# Substitutions in a minibinder against an Acb2/Tad1 hairpin domain-containing protein

Target sequence: MKLKNEFTVIEEGAQYEVPNYEVVDGVGIEQVFSGQLVSFVRGSKLGDEEVERRVGTLHEHLLAVMIHDLKFKNTLAPSRETALAITKLEEALHWLWQRQVDRLARGVEGTHKK

Starting binder sequence: SLQERFNKAQGAKTPEEALSAFNDVLDALEGMGDLSRDDQVLLENTETMIPVEEKKRAELLAAAAQ

Co-folded model of the target and the binder:
């Protein structure tokens, strides 16, 4: 479904725009014109290329926010699908945390090493 | 606050509302003297959003002309 889960790449590896929505009585959720800027932190290198530094958040923080908000909403309107999604997001967060621990241990933090 | 105005602009329902709101934040920031680090980040984010919203508006106008 084309509109579902869509986002715009503003700057690859750094900035994206995700759609924003409002609740409209009798209709449901409708997309508004503007969207939500999502910025990820970036140093001065992207691979071999010199790039502008960017202030931004981490993937781990966005996962933590999603997990927190889904847990809250699941207490209000319980759903098996929501509970499963939370579990999978927690597993994903664990692996990103593990990757960060391994990168710090090897001194390659801030690089995109495989 | 200017951050609150930026956040509200991200919920704008029309291109005119969005561009007006982001440009108002930009004008306020450009009228300030030395910017704090937080205000400098807000300035950069506002400058990012304006061309994004302008491109979206142009695409809507082009689609409507077809």
């Amino acid at each position: 479904m084309k509109l579902k889960n869509e986002f715009t790449v503003i700057e690859e590896g750094a900035q994206y725009e995700v759609p924003n929505y409002e609740v409209v009585d009798g209709v449901g959720i409708e997309q508004v014109f503007s969207g939500q800027l999502v910025s990820f932190v970036r140093g001065s290198k992207l691979g071999d290329e010199e790039v502008e530094r960017r202030v931004g958040t981490l993937h781990e923080h966005l996962l933590a926010v999603m997990i927190h908000d889904l847990k809250f909403k699941n207490t209000l309107a319980p759903s098996r699908e929501t509970a499963l999604a939370i579990t999978k997001l927690e597993e994903a967060l664990h692996w990103l945390w593990q990757r960060q621990v391994d990168r710090l241990a090897r001194g390659v933090e801030g690089t995109h090493k495989k | 606050s200017l951050q609150e105005r930026f956040n509200k602009a991200q919920g704008a329902k029309t291109p005119e509302e969005a561009l007006s709101a982001f440009n108002d934040v930009l004008d306020a920031l450009e009228g300030m003297g030395d910017l704090s680090r937080d205000d400098q980040v807000l300035l950069e984010n506002t400058e990012t959003m304006i061309p994004v919203e302008e491109k979206k508006r142009a695409e809507l106008l082009a689609a409507a002309a077809q």

The target was an Acb2/Tad1 hairpin domain-containing protein, and the site was a surface of strands and loops. In the starting model, the 66-residue helical binder gathered Pro15, Ala18, Glu53, Lys56 and Leu60 around target Phe33. Binder helix 1 and the following loop hydrogen-bonded along the target stretch from Phe33 to Leu37, while helix 3 also reached target Ile10, Glu17, Leu37 and Val55.

All structures and binding effects described here were computed, and none was measured. Each mutant was compared with the parent sequence, meaning the best design up to that point.

## The flanks of target Phe33 and the middle of helix 3

The substitution p.Lys56Arg was predicted to be harmless but brought no gain, and it was not kept. In helix 3, Lys56 had formed a salt bridge with target Glu17, rested against target Phe33 and hydrogen-bonded to its backbone. Arginine kept the Phe33 interactions but lost the salt bridge, while binder Arg57 came into contact with Phe33. Either the salt bridge was dispensable or the new packing made up for it.

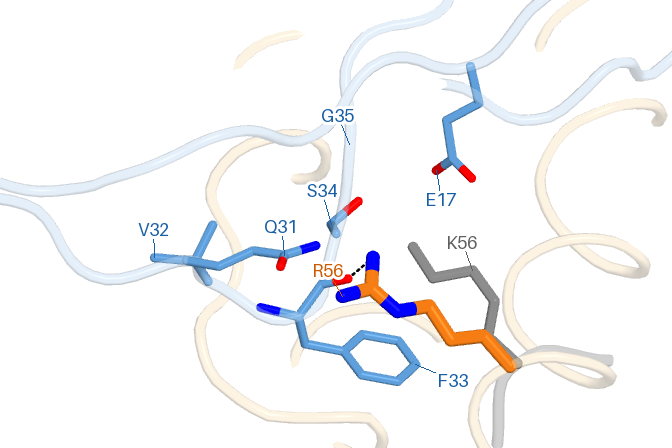
The p.Lys56Arg substitution, with the old side chain in gray, the new one in orange and target residues, including Glu17 and Phe33, in blue. Only one of the repeated predictions is pictured each time, with dashes for its possible hydrogen bonds; only those that persist from model to model count as bonds in the text.

The double mutant p.Lys13Met with p.Leu60Ala was a poorer predicted binder. Binder Lys13, in the loop after helix 1, had made a salt bridge with target Glu22, and Leu60 in helix 3 had leaned on target Phe33. The mutant could not be placed reliably on the target. Losing the charge, the hydrophobic bulk or both may have been responsible.

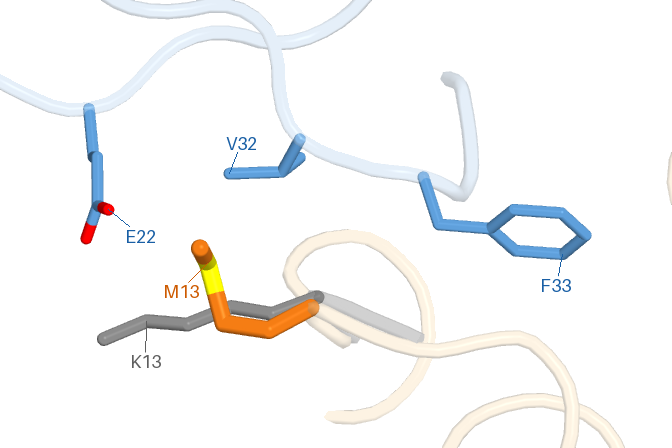
The p.Lys13Met substitution with target Glu22, Val32 and Phe33.

Predicted binding stayed about level with p.Thr48Gln, so the parent sequence stood. Thr48, in helix 3, had touched target Ile10. The longer glutamine kept that contact, reached target Arg54 and hydrogen-bonded to target Glu11, and binder Asn45 gained a hydrogen bond to target Gln15. Such polar contacts may only have repaid the cost of displacing water and ordering a flexible side chain.

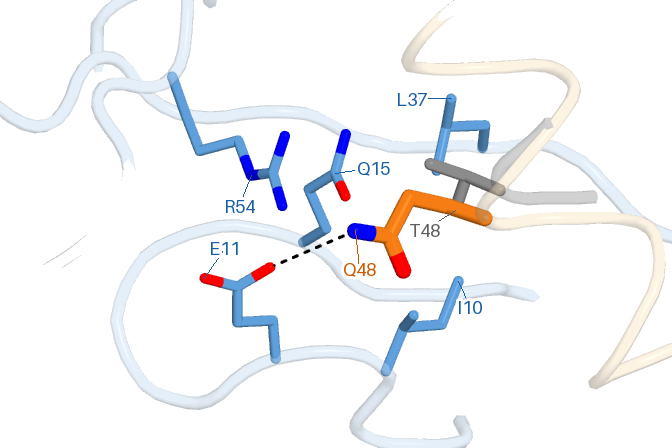
The p.Thr48Gln substitution with target Ile10, Glu11, Gln15 and Arg54.

In helix 2, p.Ala18Ser had a neutral predicted effect and was set aside. Serine lay against target Phe33 as alanine had, suggesting that a small polar residue also fitted. Nearby contacts shifted: target Ser34 hydrogen-bonded to the backbone of binder Gln10 in place of Ala9, binder Ala12 lost its backbone bond to target Phe33, and binder Lys13 met target Val32.

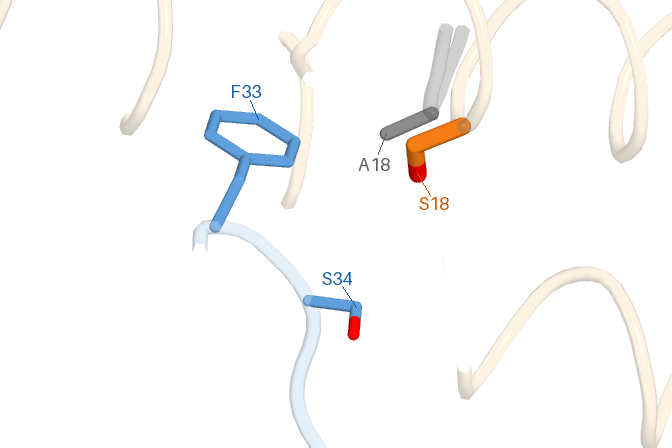
The p.Ala18Ser substitution beside target Phe33 and Ser34.

## Helix 1 beside target Ser34

Together, p.Phe6Gly and p.Ala9Ile were predicted to weaken binding. Binder Phe6 had only grazed target Leu37, and the Ala9 backbone had hydrogen-bonded to target Ser34. No dependable model of the complex emerged. Glycine may have destabilized helix 1, or the branched isoleucine may have crowded the target loop, but this mutant could not separate the two.

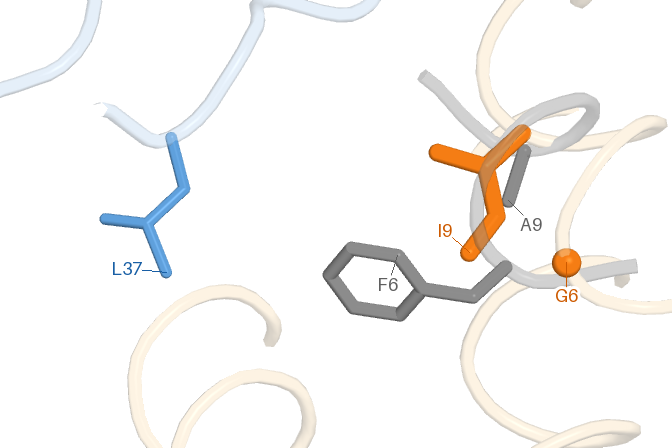
The p.Phe6Gly and p.Ala9Ile substitutions with target Leu37.

The single substitution p.Ala9His was expected to reduce affinity. The binder's position on the target became uncertain, leaving no new contacts to read. Because alanine had bonded to target Ser34 through its backbone, the chains lay close here, perhaps too close for an imidazole ring.

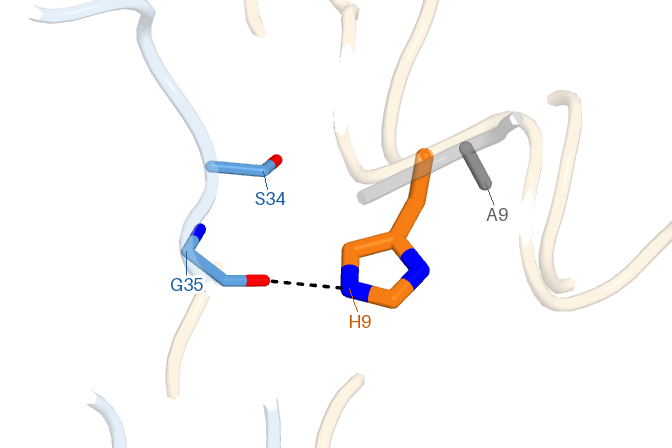
The p.Ala9His substitution beside target Ser34 and Gly35.

For p.Ala9Gln, the predicted effect was negative. Glutamine is flexible and can form hydrogen bonds of its own, yet it too gave no trustworthy bound arrangement. With chemically different replacements faring alike, size seemed the likeliest obstacle to a close approach to target Ser34.

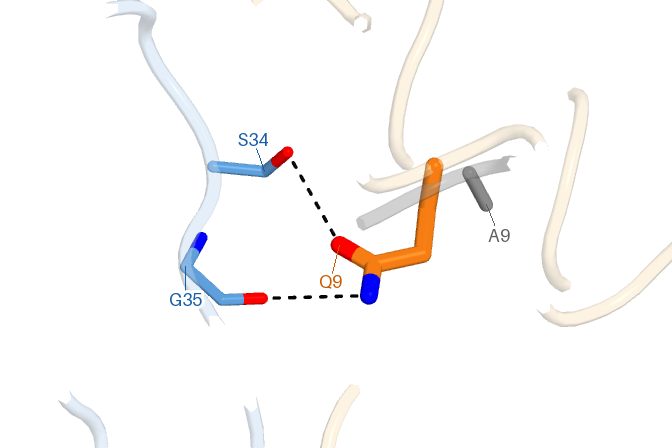
The p.Ala9Gln substitution beside target Ser34 and Gly35.

## Helix 3 along target Glu17 and Leu37

The substitution p.Lys56Val was predicted to be harmful. The complex could not be modelled with confidence, but valine has neither the reach nor the side-chain donor that lysine had used at target Glu17 and Phe33. Since arginine had been tolerated without the salt bridge, losing the Phe33 interactions was the more plausible cause. Valine's weak preference for helices may have contributed.

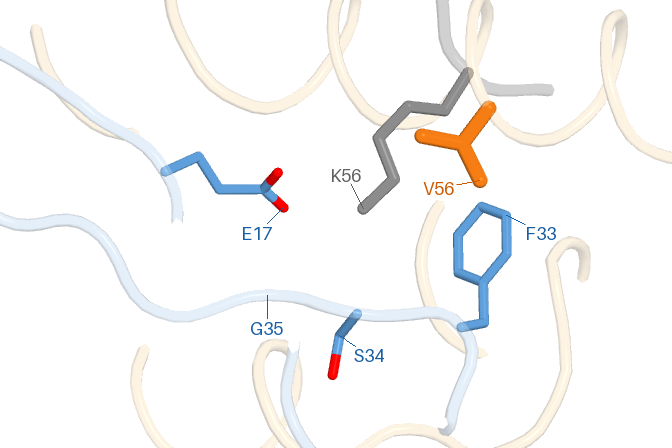
The p.Lys56Val substitution with target Glu17, Phe33, Ser34 and Gly35.

The p.Met49Lys mutant was a better predicted binder and became the parent sequence. Met49 had simply rested on target Leu37. Lysine formed a salt bridge with target Glu17 and a hydrogen bond to the backbone of target Gly35, and binder Asn45 gained a hydrogen bond to target Gln15. A positive charge probably suited this spot because Glu17 also lay near binder Glu53, so lysine could offset the repulsion between the acids.

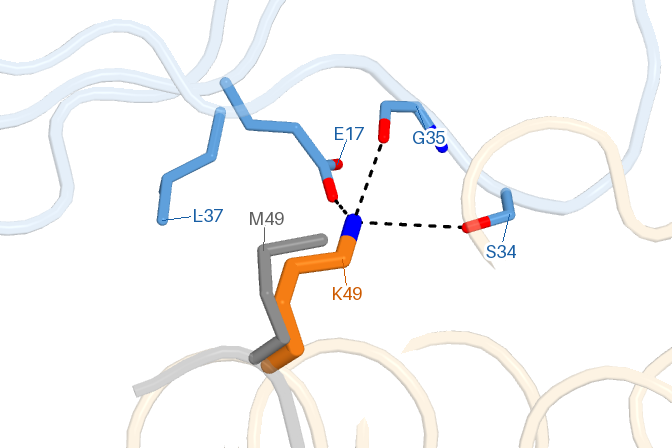
The p.Met49Lys substitution with target Glu17, Ser34, Gly35 and Leu37.

Next, p.Pro51Ala was expected to enhance affinity and was carried forward. Neither residue made a persistent contact with the target, so contacts did not explain the result. Proline lacks the backbone amide hydrogen that a helix uses, and alanine may have steadied helix 3 between its interface residues.

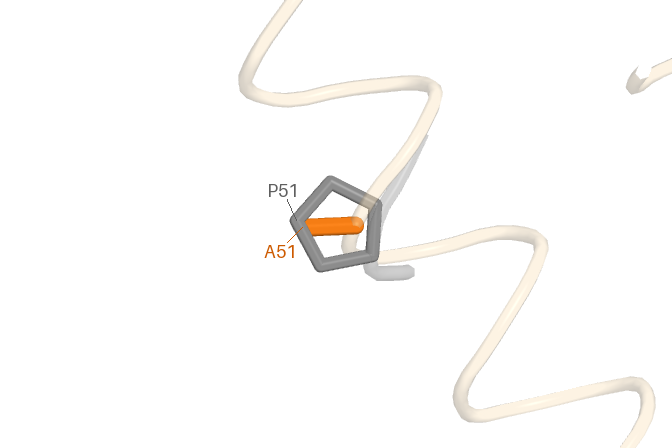
The p.Pro51Ala substitution, with no target residue near enough to be drawn.

Combining p.Arg37Glu with p.Glu53Asp was predicted to strengthen binding, and both entered the parent sequence. Binder Arg37 had brushed target Val55, whereas glutamate there made no lasting contact. Binder Asp53 kept the hydrogen bond to target Ser34 and the contact with target Phe33, but no longer packed against Ser34, and it remained near the like charge of target Glu17.

Elsewhere, binder Thr48 moved from target Ile10 to Leu37, binder Val52 also left Ile10, and binder Ala9 lost its backbone bond to Ser34. The shorter acid may have let helix 3 settle differently, but the contacts offered no clear explanation, and neither substitution could be credited alone.

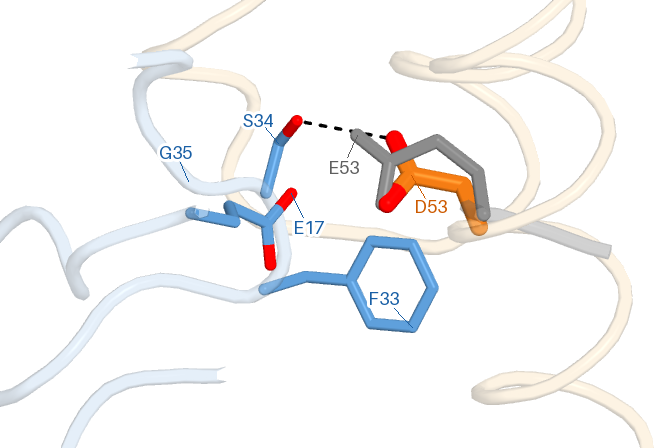
The p.Glu53Asp substitution with target Glu17, Phe33, Ser34 and Gly35.

The pair p.Asn45Asp and p.Lys49Met had a negative predicted effect and was dropped. Like asparagine, Asp45 hydrogen-bonded to target Gln15 and touched target Leu37. Met49 kept only the Leu37 contact, giving up the salt bridge to target Glu17 and the hydrogen bonds that lysine by then made to target Ser34 and Gly35. Binder Gln10 also lost its bond to the Leu37 backbone, while binder Thr48 and Val52 gained packing on target Ile10 and Glu17, respectively. The earlier gain from lysine pointed to position 49, although the added charge at 45 may also have mattered.

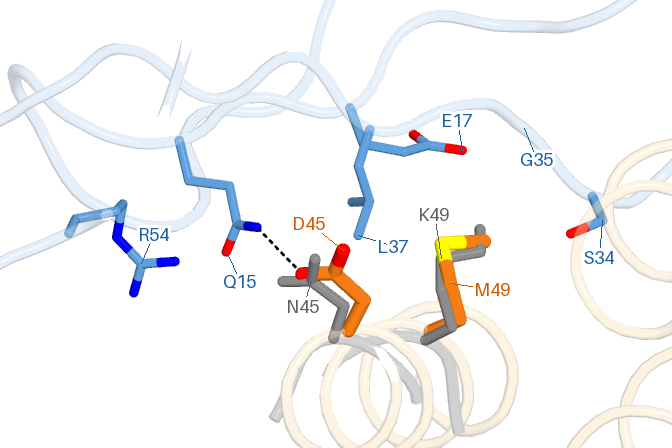
The p.Asn45Asp and p.Lys49Met substitutions with target Gln15, Glu17, Ser34, Gly35 and Leu37.

## The end of helix 1, its loop and the edge at target Val55

At the end of helix 1, p.Gly11Leu left predicted affinity about the same and was not adopted. Glycine had made only glancing contact with target Asn20 and Val32. Leucine settled against Asn20, and binder Lys13 gained contact with Val32. There seemed to be room for bulk here, but little reward for laying a hydrophobic group against a polar residue.

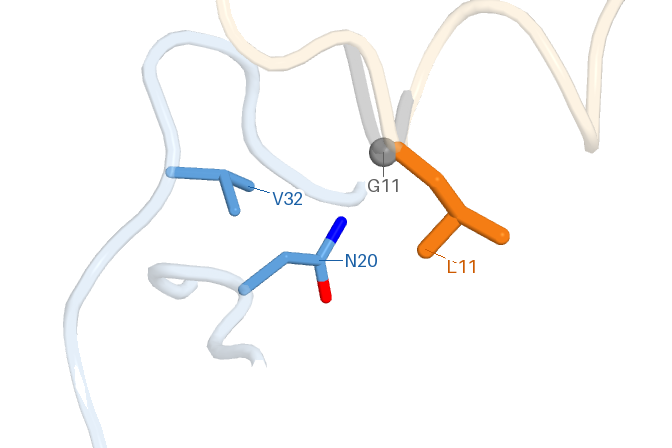
The p.Gly11Leu substitution with target Asn20 and Val32.

The substitution p.Ala9Gly was predicted to be harmless, without improving on the parent sequence, and alanine stayed. Ala9 now scarcely reached target Ser34, and glycine restored the backbone hydrogen bond. This fitted a need for a small residue, with glycine's flexibility perhaps cancelling the value of the bond.

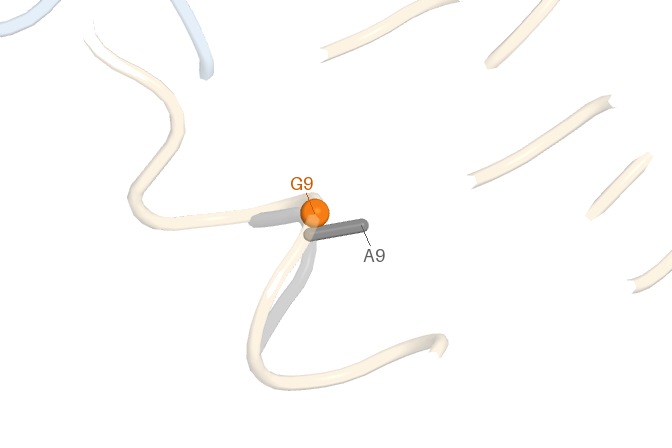
The p.Ala9Gly substitution, with no target residue near enough to be drawn.

In the loop, p.Ala12Gly made little difference to predicted binding and was not retained. Both residues formed backbone-to-backbone hydrogen bonds with target Phe33 and Ser34. The main chain apparently did the work, with little help from the methyl group.

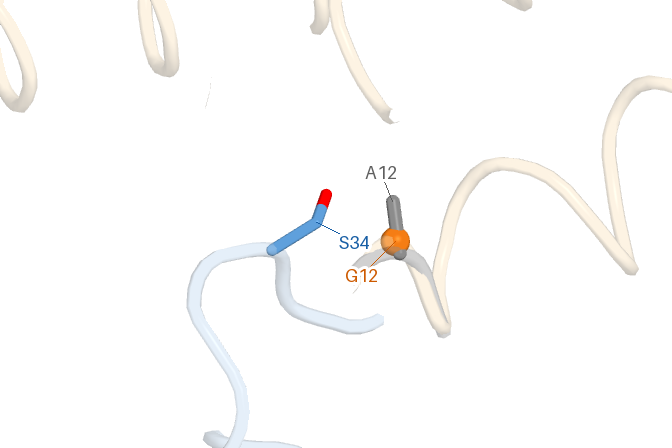
The p.Ala12Gly substitution beside target Ser34.

The mutant carrying p.Lys13Tyr and p.Val41Tyr was a poorer predicted binder. Tyr13 lay against target Glu22 and Val32 but could not keep lysine's salt bridge to Glu22. In helix 3, Tyr41 preserved valine's contact with target Val55 and added a hydrogen bond to its backbone, while binder Thr48 regained target Ile10. The lost charge pair may have outweighed these additions, though neither tyrosine was tested alone.

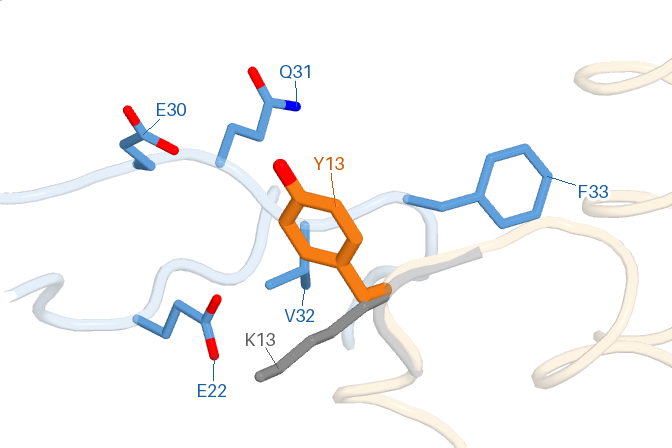
The p.Lys13Tyr substitution with target residues including Glu22, Val32 and Phe33.

## The whole interface

The best design carried p.Arg37Glu, p.Met49Lys, p.Pro51Ala and p.Glu53Asp. It was a far better predicted binder than the starting design, and its interface was modelled with confidence.

Final binder sequence: SLQERFNKAQGAKTPEEALSAFNDVLDALEGMGDLSEDDQVLLENTETKIAVDEKKRAELLAAAAQ

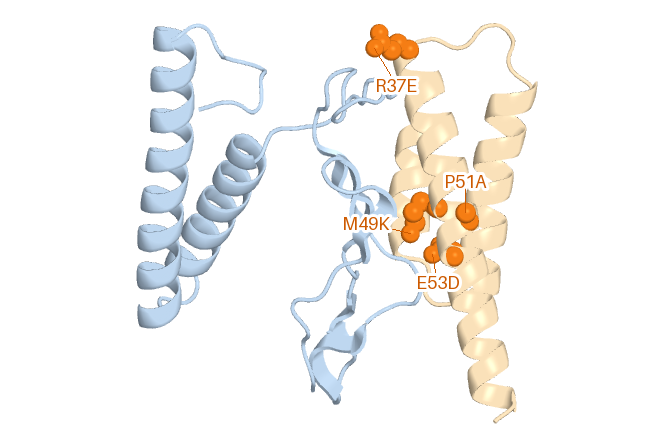
The final complex, with the target in pale blue, the binder in pale orange and side chains that differ from the start as orange spheres.

The predictions favored a binder that enclosed target Phe33 with Pro15, Ala18, Asp53, Lys56 and Leu60, and held the adjoining target backbone through Gln10 and the main chain of residue 12. Along helix 3, binder Asn45, Thr48 and Lys49 covered target Leu37, and Val41 met target Val55.

The clearest preferences in the binder were lysine at 49 facing target Glu17, a long, positively charged hydrogen-bond donor at 56, a small residue at 9, and alanine over proline at 51. Glu37 and Asp53 were favored as a pair. Keeping Lys13 opposite target Glu22 also looked preferable, though that evidence came only from double mutants.

The predictions argued against bulk at binder position 9, valine at 56 and a return to methionine at 49. Extra contacts from positions 11 and 48 brought no predicted benefit, so matching the target's acidic residues and keeping helix 3 regular appeared to matter more than enlarging the interface.